Designing a nanobody against a bacterial S4 domain

How can a binder grip a surface that mixes exposed backbone, greasy side chains and charges? Polar groups that give up water need new partners, while nonpolar groups need a close fit. That is the problem posed by this site on an RNA-binding S4 domain-containing protein from an Erysipelotrichia bacterium. All structures and binding effects described here are computed, not measured.

Target sequence: MIVKINTEYIELQQFLKLTDWISSGGEAKIAVKKLKIKIDGAEENRRGRKIYPGSIVEIENKKYEVK

Starting nanobody: QVQLQESGGGVVGPGGSLRLACAFSGRGASSLNMAWFRQTPGEERDFVAAINPSGLFSSYGDFVEGRFTITRDNAKNTVNLQMNFLKPEDTADYYCAAGPLVMRVSNADYWGQGTQVTVSS

Residues are numbered sequentially along each chain, not by an antibody scheme. At the start, the binder's L56, S58 and Y60 pair backbone to backbone with the target's N6, K4 and I2, while its CDR3 loop lies around target D20. Every edit is to the binder, and each trial starts from, and is compared with, the best design so far.

Problem: In CDR3, L101 rests on target D20 and S23, while M103 rests on target M1, T19 and D20. With L101->N and M103->Q, does the binder hold on more tightly?

Solution: Seemingly yes, by prediction, and both edits are carried forward. N101 hydrogen-bonds to target D20 and the I22 backbone. Q103 leaves target M1, keeps the main-chain bond to D20 and adds a bond to the L18 backbone. Amides probably suit these polar partners, though this trial cannot divide the credit.

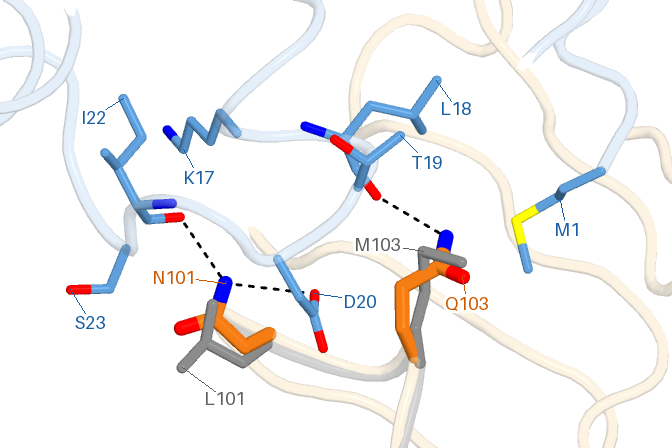
L101->N and M103->Q near target L18, T19, D20, I22 and S23, with old side chains gray, new ones orange and target residues blue. Each close-up shows one of several predicted models, with close polar atoms joined by dashes; the text follows the consensus of the predictions, so the two can differ.

Problem: L56 in CDR2 pairs with the backbone of target N6 and leans on T7. Does L56->F enhance affinity?

Solution: No, predicted affinity is comparable, and leucine stays. F56 makes the same contacts, suggesting that the ring finds nothing extra to cover.

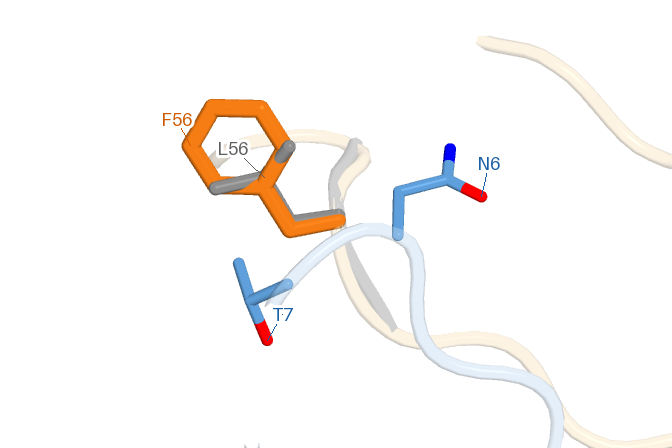
L56->F beside target N6 and T7.

Problem: N33 in CDR1 grazes target K17, and Q103 bonds to target L18 and D20. How do N33->D and Q103->I affect binding?

Solution: Very unfavourably, in the prediction, and neither is kept. The variant cannot be placed reliably on the target. Isoleucine lacks the amide that reaches target L18, but either edit could be responsible.

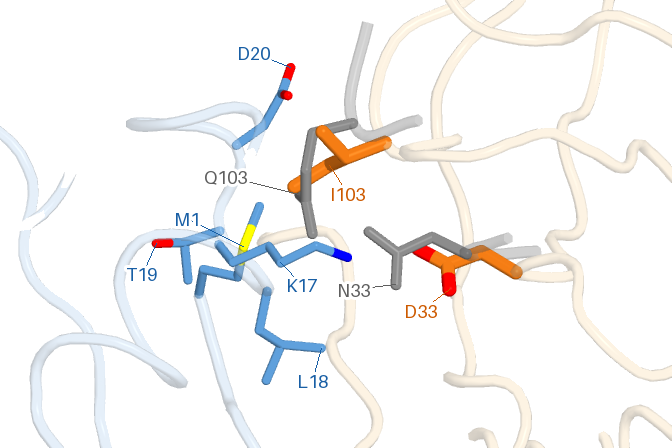
Q103->I and N33->D with target K17, L18, T19 and D20.

Problem: In CDR3, V102 bonds to target D20 through its backbone, and N107 through its side chain. Do V102->L and N107->A raise binding?

Solution: They don't; predicted binding drops sharply, and both are discarded. The modelled complex is too uncertain to read. Alanine cannot make the side-chain bond, and leucine might disturb the loop.

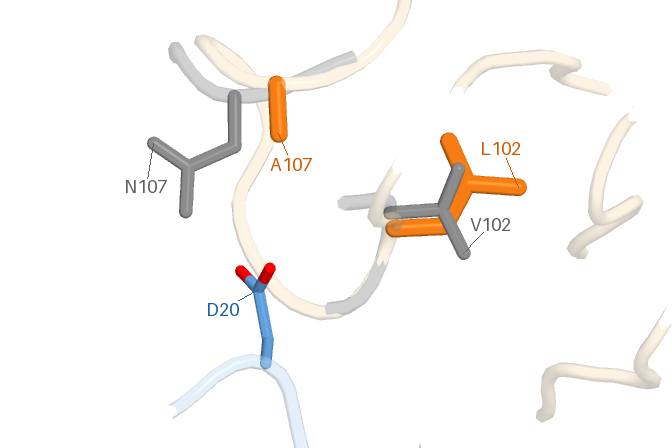
V102->L and N107->A around target D20.

Problem: L56 touches target N6 and T7, and Q103 touches target L18, T19 and D20. What happens to affinity with L56->T and Q103->E?

Solution: Predicted affinity falls, so the edits are dropped. T56 keeps leucine's contacts, but E103 loses the bond to the target's L18 backbone. Glutamate cannot donate that bond and brings negative charge near target D20. This may outweigh new contacts from binder Y60 to target K4 and binder R104 to target D20.

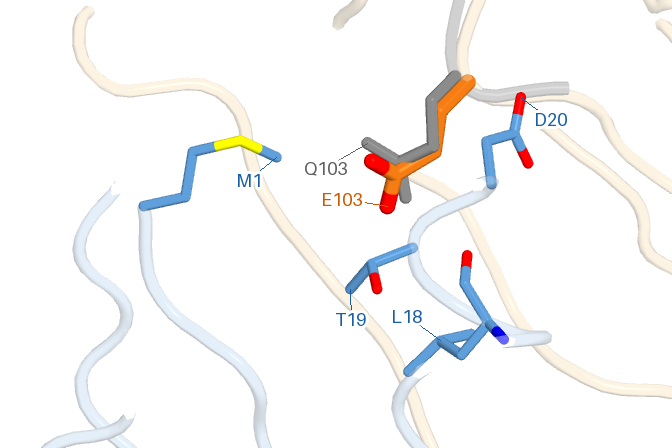
Q103->E near target M1, L18, T19 and D20.

Problem: S58 in CDR2 pairs with the backbone of target K4, and R104 in CDR3 now just brushes target D20. Is binding lost with S58->E and R104->T?

Solution: No, the prediction is a gain, and both join the best design so far. E58 keeps the pairing, lies against target K4 and bonds to N6, while binder L56 gains another bond to N6. T104 hardly makes contact. An acid beside a lysine is a plausible benefit, although removing the arginine may also matter.

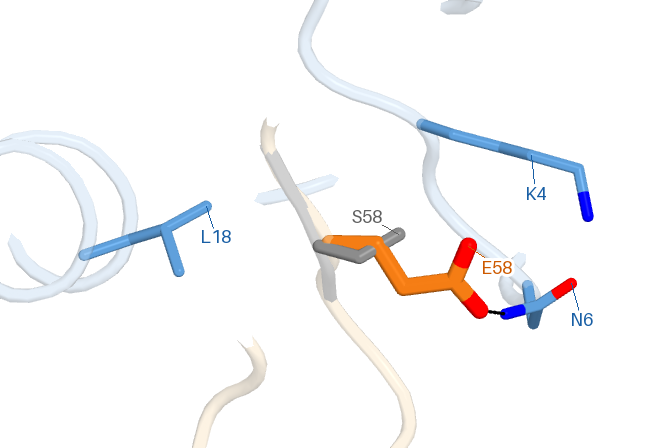
S58->E with target K4, N6 and L18.

Problem: V102 and Q103 both offer their backbones to target D20, and Q103 also bonds to target L18. With V102->R and Q103->K, is the hold tighter?

Solution: Seemingly not; the predicted grip loosens greatly, and neither is kept. No dependable binding arrangement emerges. Positive charges might appear to suit an aspartate, but these long side chains may upset the loop's fit.

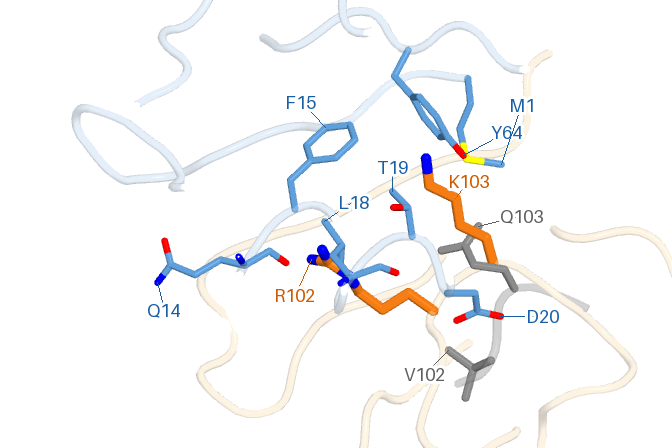
Q103->K and V102->R, laid onto the earlier design's pose, near target L18, T19, D20 and Y64.

Problem: N33 skims target K17, and N107 bonds to target D20. Do N33->S and N107->D enhance affinity?

Solution: No, computed affinity is much diminished, and the pair is dropped. The binder's placement becomes doubtful. D107 could repel target D20, but the edit at 33 may contribute too.

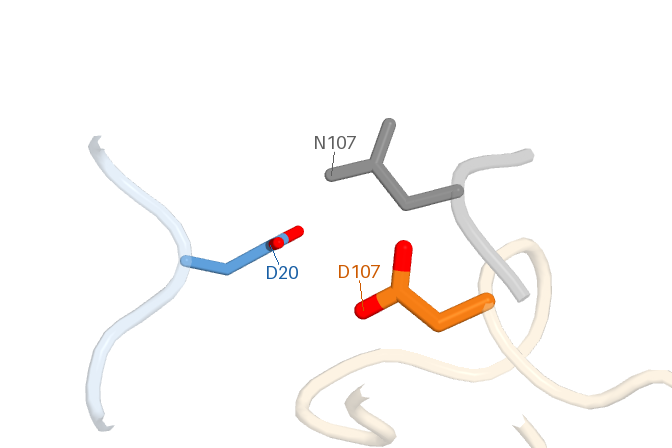
N107->D beside target D20.

Problem: In CDR2, N52 scarcely meets target L18, while L56 contacts target N6 and T7. What is the effect of N52->S and L56->H?

Solution: Predicted binding suffers badly, and both are set aside. S52 remains marginal. H56 keeps the backbone pairing and rests on target N6 and T7, but lacks the extra bond to N6. Binder F57 also leaves target T7, and binder E58 loses its bond to target N6, suggesting that CDR2 has shifted.

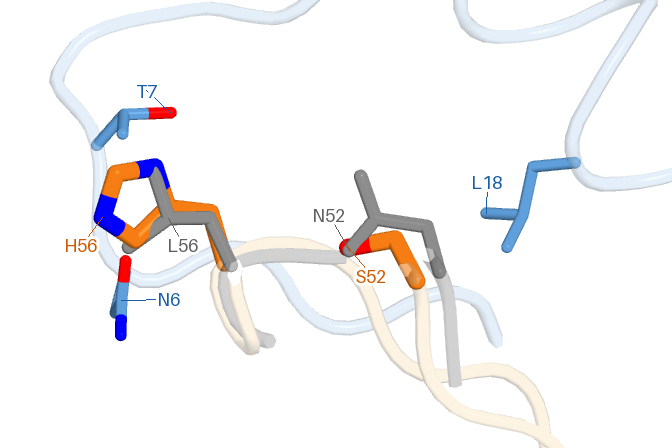
L56->H and N52->S near target N6, T7 and L18.

Problem: N33 lies at the fringe by target K17, while F57 in CDR2 nestles among target I5, T7, I10, Q14 and L18. Do N33->H and F57->Y raise binding?

Solution: They don't; modelled binding is far lower, and neither stays. H33 finds no lasting contact. Y57 keeps most of the packing and bonds to target Q14, while binder L56 loses its extra bond to target N6. The hydroxyl may sit poorly in this largely nonpolar pocket, but position 33 could share the blame.

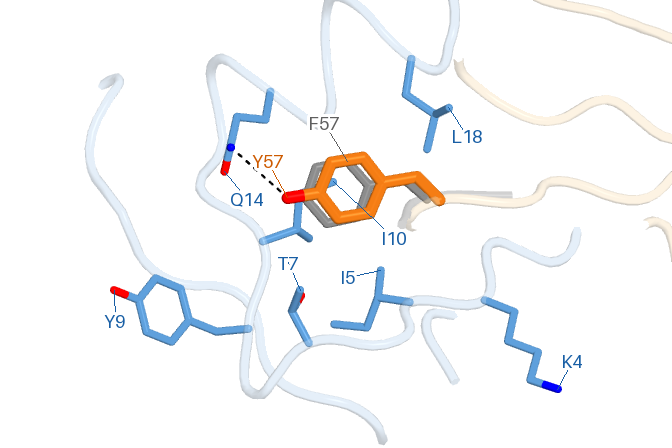
F57->Y among target I5, T7, I10, Q14 and L18.

Problem: Q103 bonds to target L18 and D20 and lies against T19. What happens to affinity when Q103->M restores the starting residue?

Solution: Predicted affinity falls, so glutamine stays. M103 regains contact with target M1 but loses the L18 bond, and binder L56 loses its extra bond to target N6. This lone edit shows a preference for glutamine in this design, probably because its amide satisfies the target's backbone.

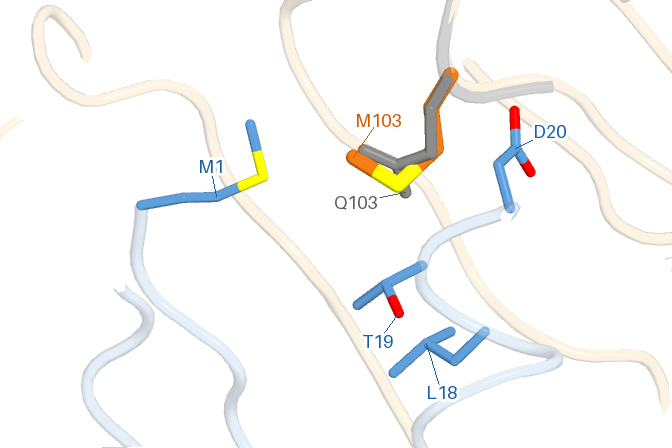
Q103->M near target M1, L18, T19 and D20.

Problem: E58 engages target K4 and N6, and N101 engages target D20, I22 and S23. Is binding lost with E58->I and N101->I?

Solution: Yes, predicted binding declines steeply, and both are discarded. No trustworthy complex is obtained. Neither new side chain can hydrogen-bond, and isoleucine's branching close to the backbone may fit badly at either position.

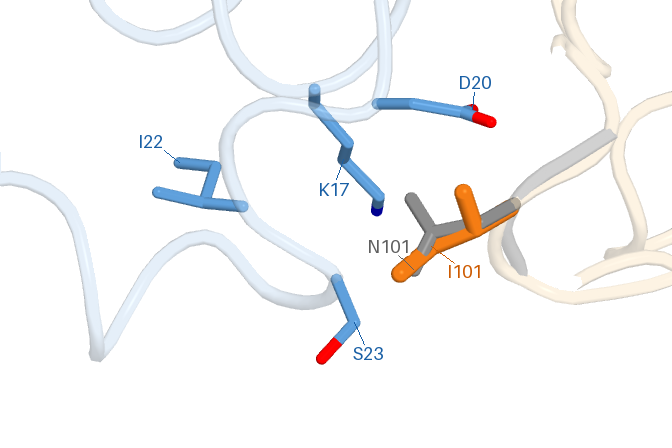
N101->I, laid onto the earlier design's pose, near target K17, D20, I22 and S23.

Problem: S59 in CDR2 only lightly touches target M1, I2 and V3. Does the S59->Y variant hold on more tightly?

Solution: Seemingly not; its computed grip is far looser, and the edit is dropped. With no convincing placement to inspect, one can only guess that the rigid ring is too large for the space.

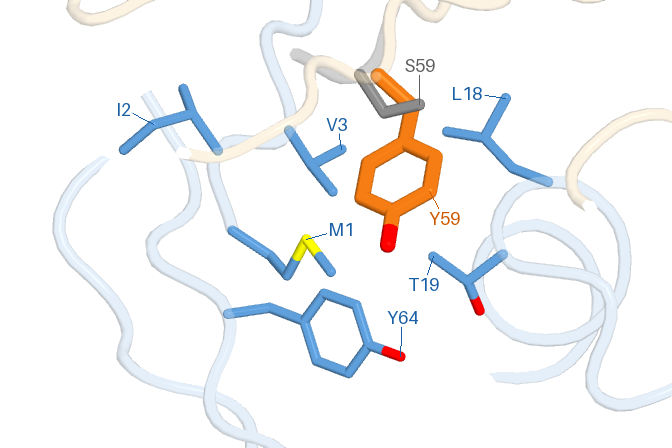
S59->Y with target M1, I2, V3, L18, T19 and Y64.

Problem: The same S59 makes little contact with target M1, I2 and V3. Does S59->L enhance affinity?

Solution: Yes, predicted affinity is enhanced, and L59 joins the best design so far. It settles against target M1, L18, T19 and Y64, apparently filling a hollow too roomy for serine and too tight for tyrosine. The gain comes even though binder Q103 lets go of target L18 and T19, and binder N107 loses its bond to target D20.

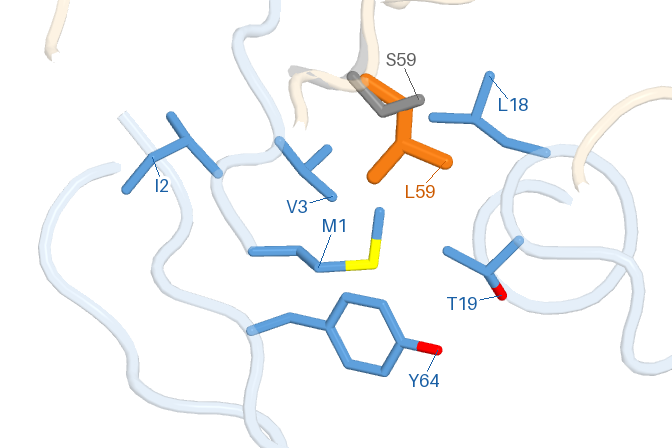
S59->L with target M1, I2, V3, L18, T19 and Y64.

Problem: F57 sits among target I5, T7, I10, Q14 and L18, while T104 hardly reaches target D20. How do F57->Y and T104->F affect binding?

Solution: Unfavourably: predicted binding suffers, and neither is kept. Y57 touches the same residues and F104 rests on target D20, so the contacts do not explain the loss. A hydroxyl in a greasy pocket or a ring against a charge could each be costly.

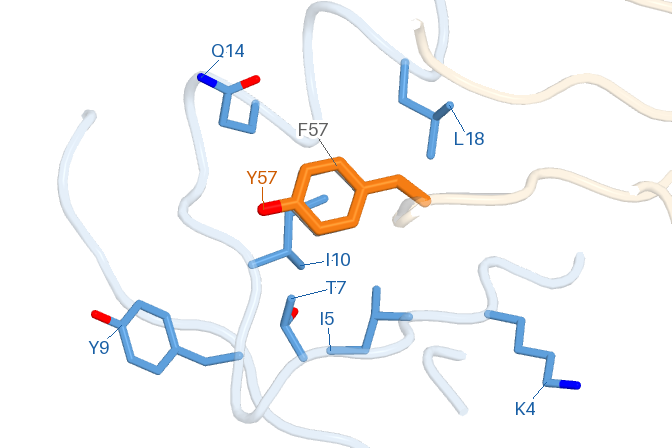
F57->Y among target I5, T7, I10, Q14 and L18.

Problem: E58 contacts target K4 and N6, while N101 bonds to target D20 and I22. Does reverting them with E58->S and N101->L raise binding?

Solution: It doesn't; predicted binding is about flat, so E58 and N101 remain. S58 keeps the pairing and bonds its hydroxyl to the target's K4 backbone, while L101 lies on target D20 and S23. The bonds given up thus seem dispensable with L59 present, unless the two effects cancel.

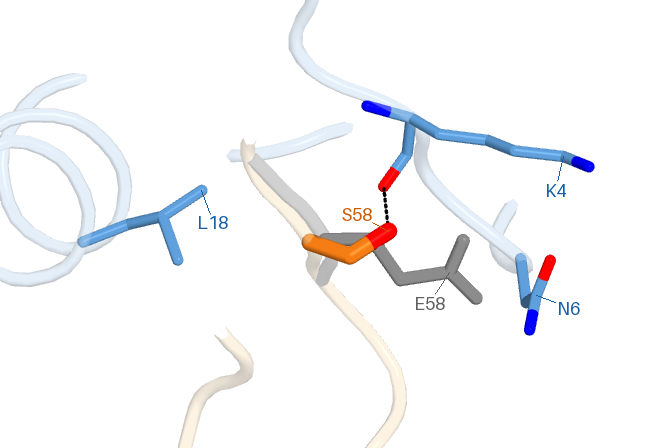
E58->S with target K4, N6 and L18.

Problem: N52 grazes target L18, and F57 fills the pocket that L18 borders. What happens to affinity with N52->G and F57->W?

Solution: Modelled affinity falls a long way, and both are dropped. G52 has no stable contact, and W57 retains only target L18. Binder L59 slips off target L18 and T19, and binder N101 off target S23. New contacts from binder G55 to target N6 and binder Q103 to target T19 do not compensate. Tryptophan is probably too big, though glycine may also loosen the loop.

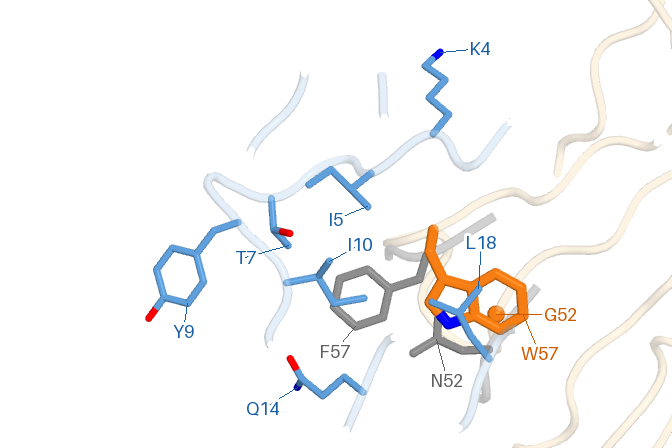
F57->W and N52->G near target I5, T7, I10, Q14 and L18.

Problem: P100 in CDR3 lightly brushes target K17, D20 and S23. Is binding lost with P100->K?

Solution: No, it is predicted to be preserved, and without a gain proline stays. K100 only skims target D20 and S23, so its charge seems to find no firm partner.

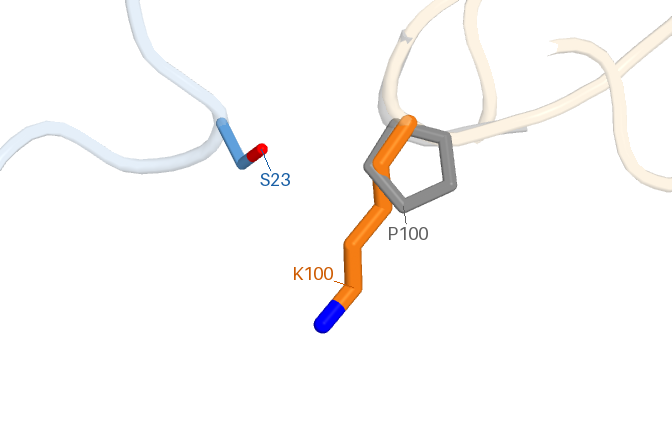
P100->K beside target S23.

The overall best design carries S58->E, S59->L, L101->N, M103->Q and R104->T. Its interface is modelled with confidence, and its predicted binding is far better than that of the start.

Final sequence: QVQLQESGGGVVGPGGSLRLACAFSGRGASSLNMAWFRQTPGEERDFVAAINPSGLFELYGDFVEGRFTITRDNAKNTVNLQMNFLKPEDTADYYCAAGPNVQTVSNADYWGQGTQVTVSS

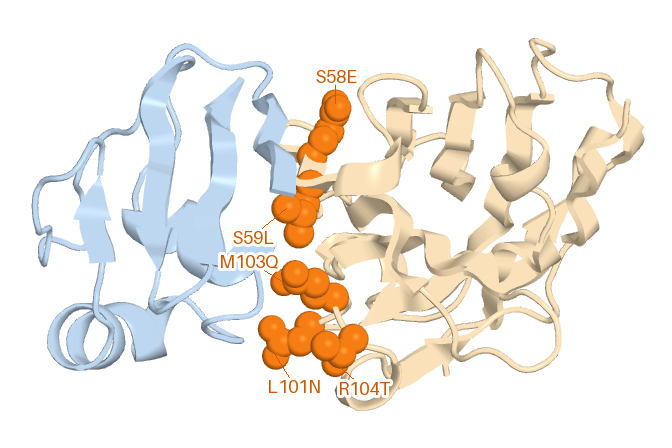
The whole final complex, with the target pale blue, the binder pale orange and the side chains that differ from the start as orange spheres.

What, then, does this target want? The predictions favor a binder whose backbone at 56, 58 and 60 pairs with target N6, K4 and I2, with framework F47 and D62 holding target M1. They favor phenylalanine at binder 57, in the pocket around target I5, I10 and L18, and a medium aliphatic side chain, leucine, at 59. Leucine and phenylalanine serve equally at 56.

Around target D20, the predictions favor backbone hydrogen bonds from binder 102 and 103, with a neutral amide at 103, although that preference was tested only before L59 arrived. Glutamate at 58 and asparagine at 101 fit their polar surroundings, but serine and leucine together do about as well.

The clearest thing to avoid is tyrosine at binder 59. Paired edits also argue, less directly, against larger rings at 57, added charges at 102, 103 and 107, isoleucine at 58 and 101, and replacing N33 or N52, however little those two touch the target.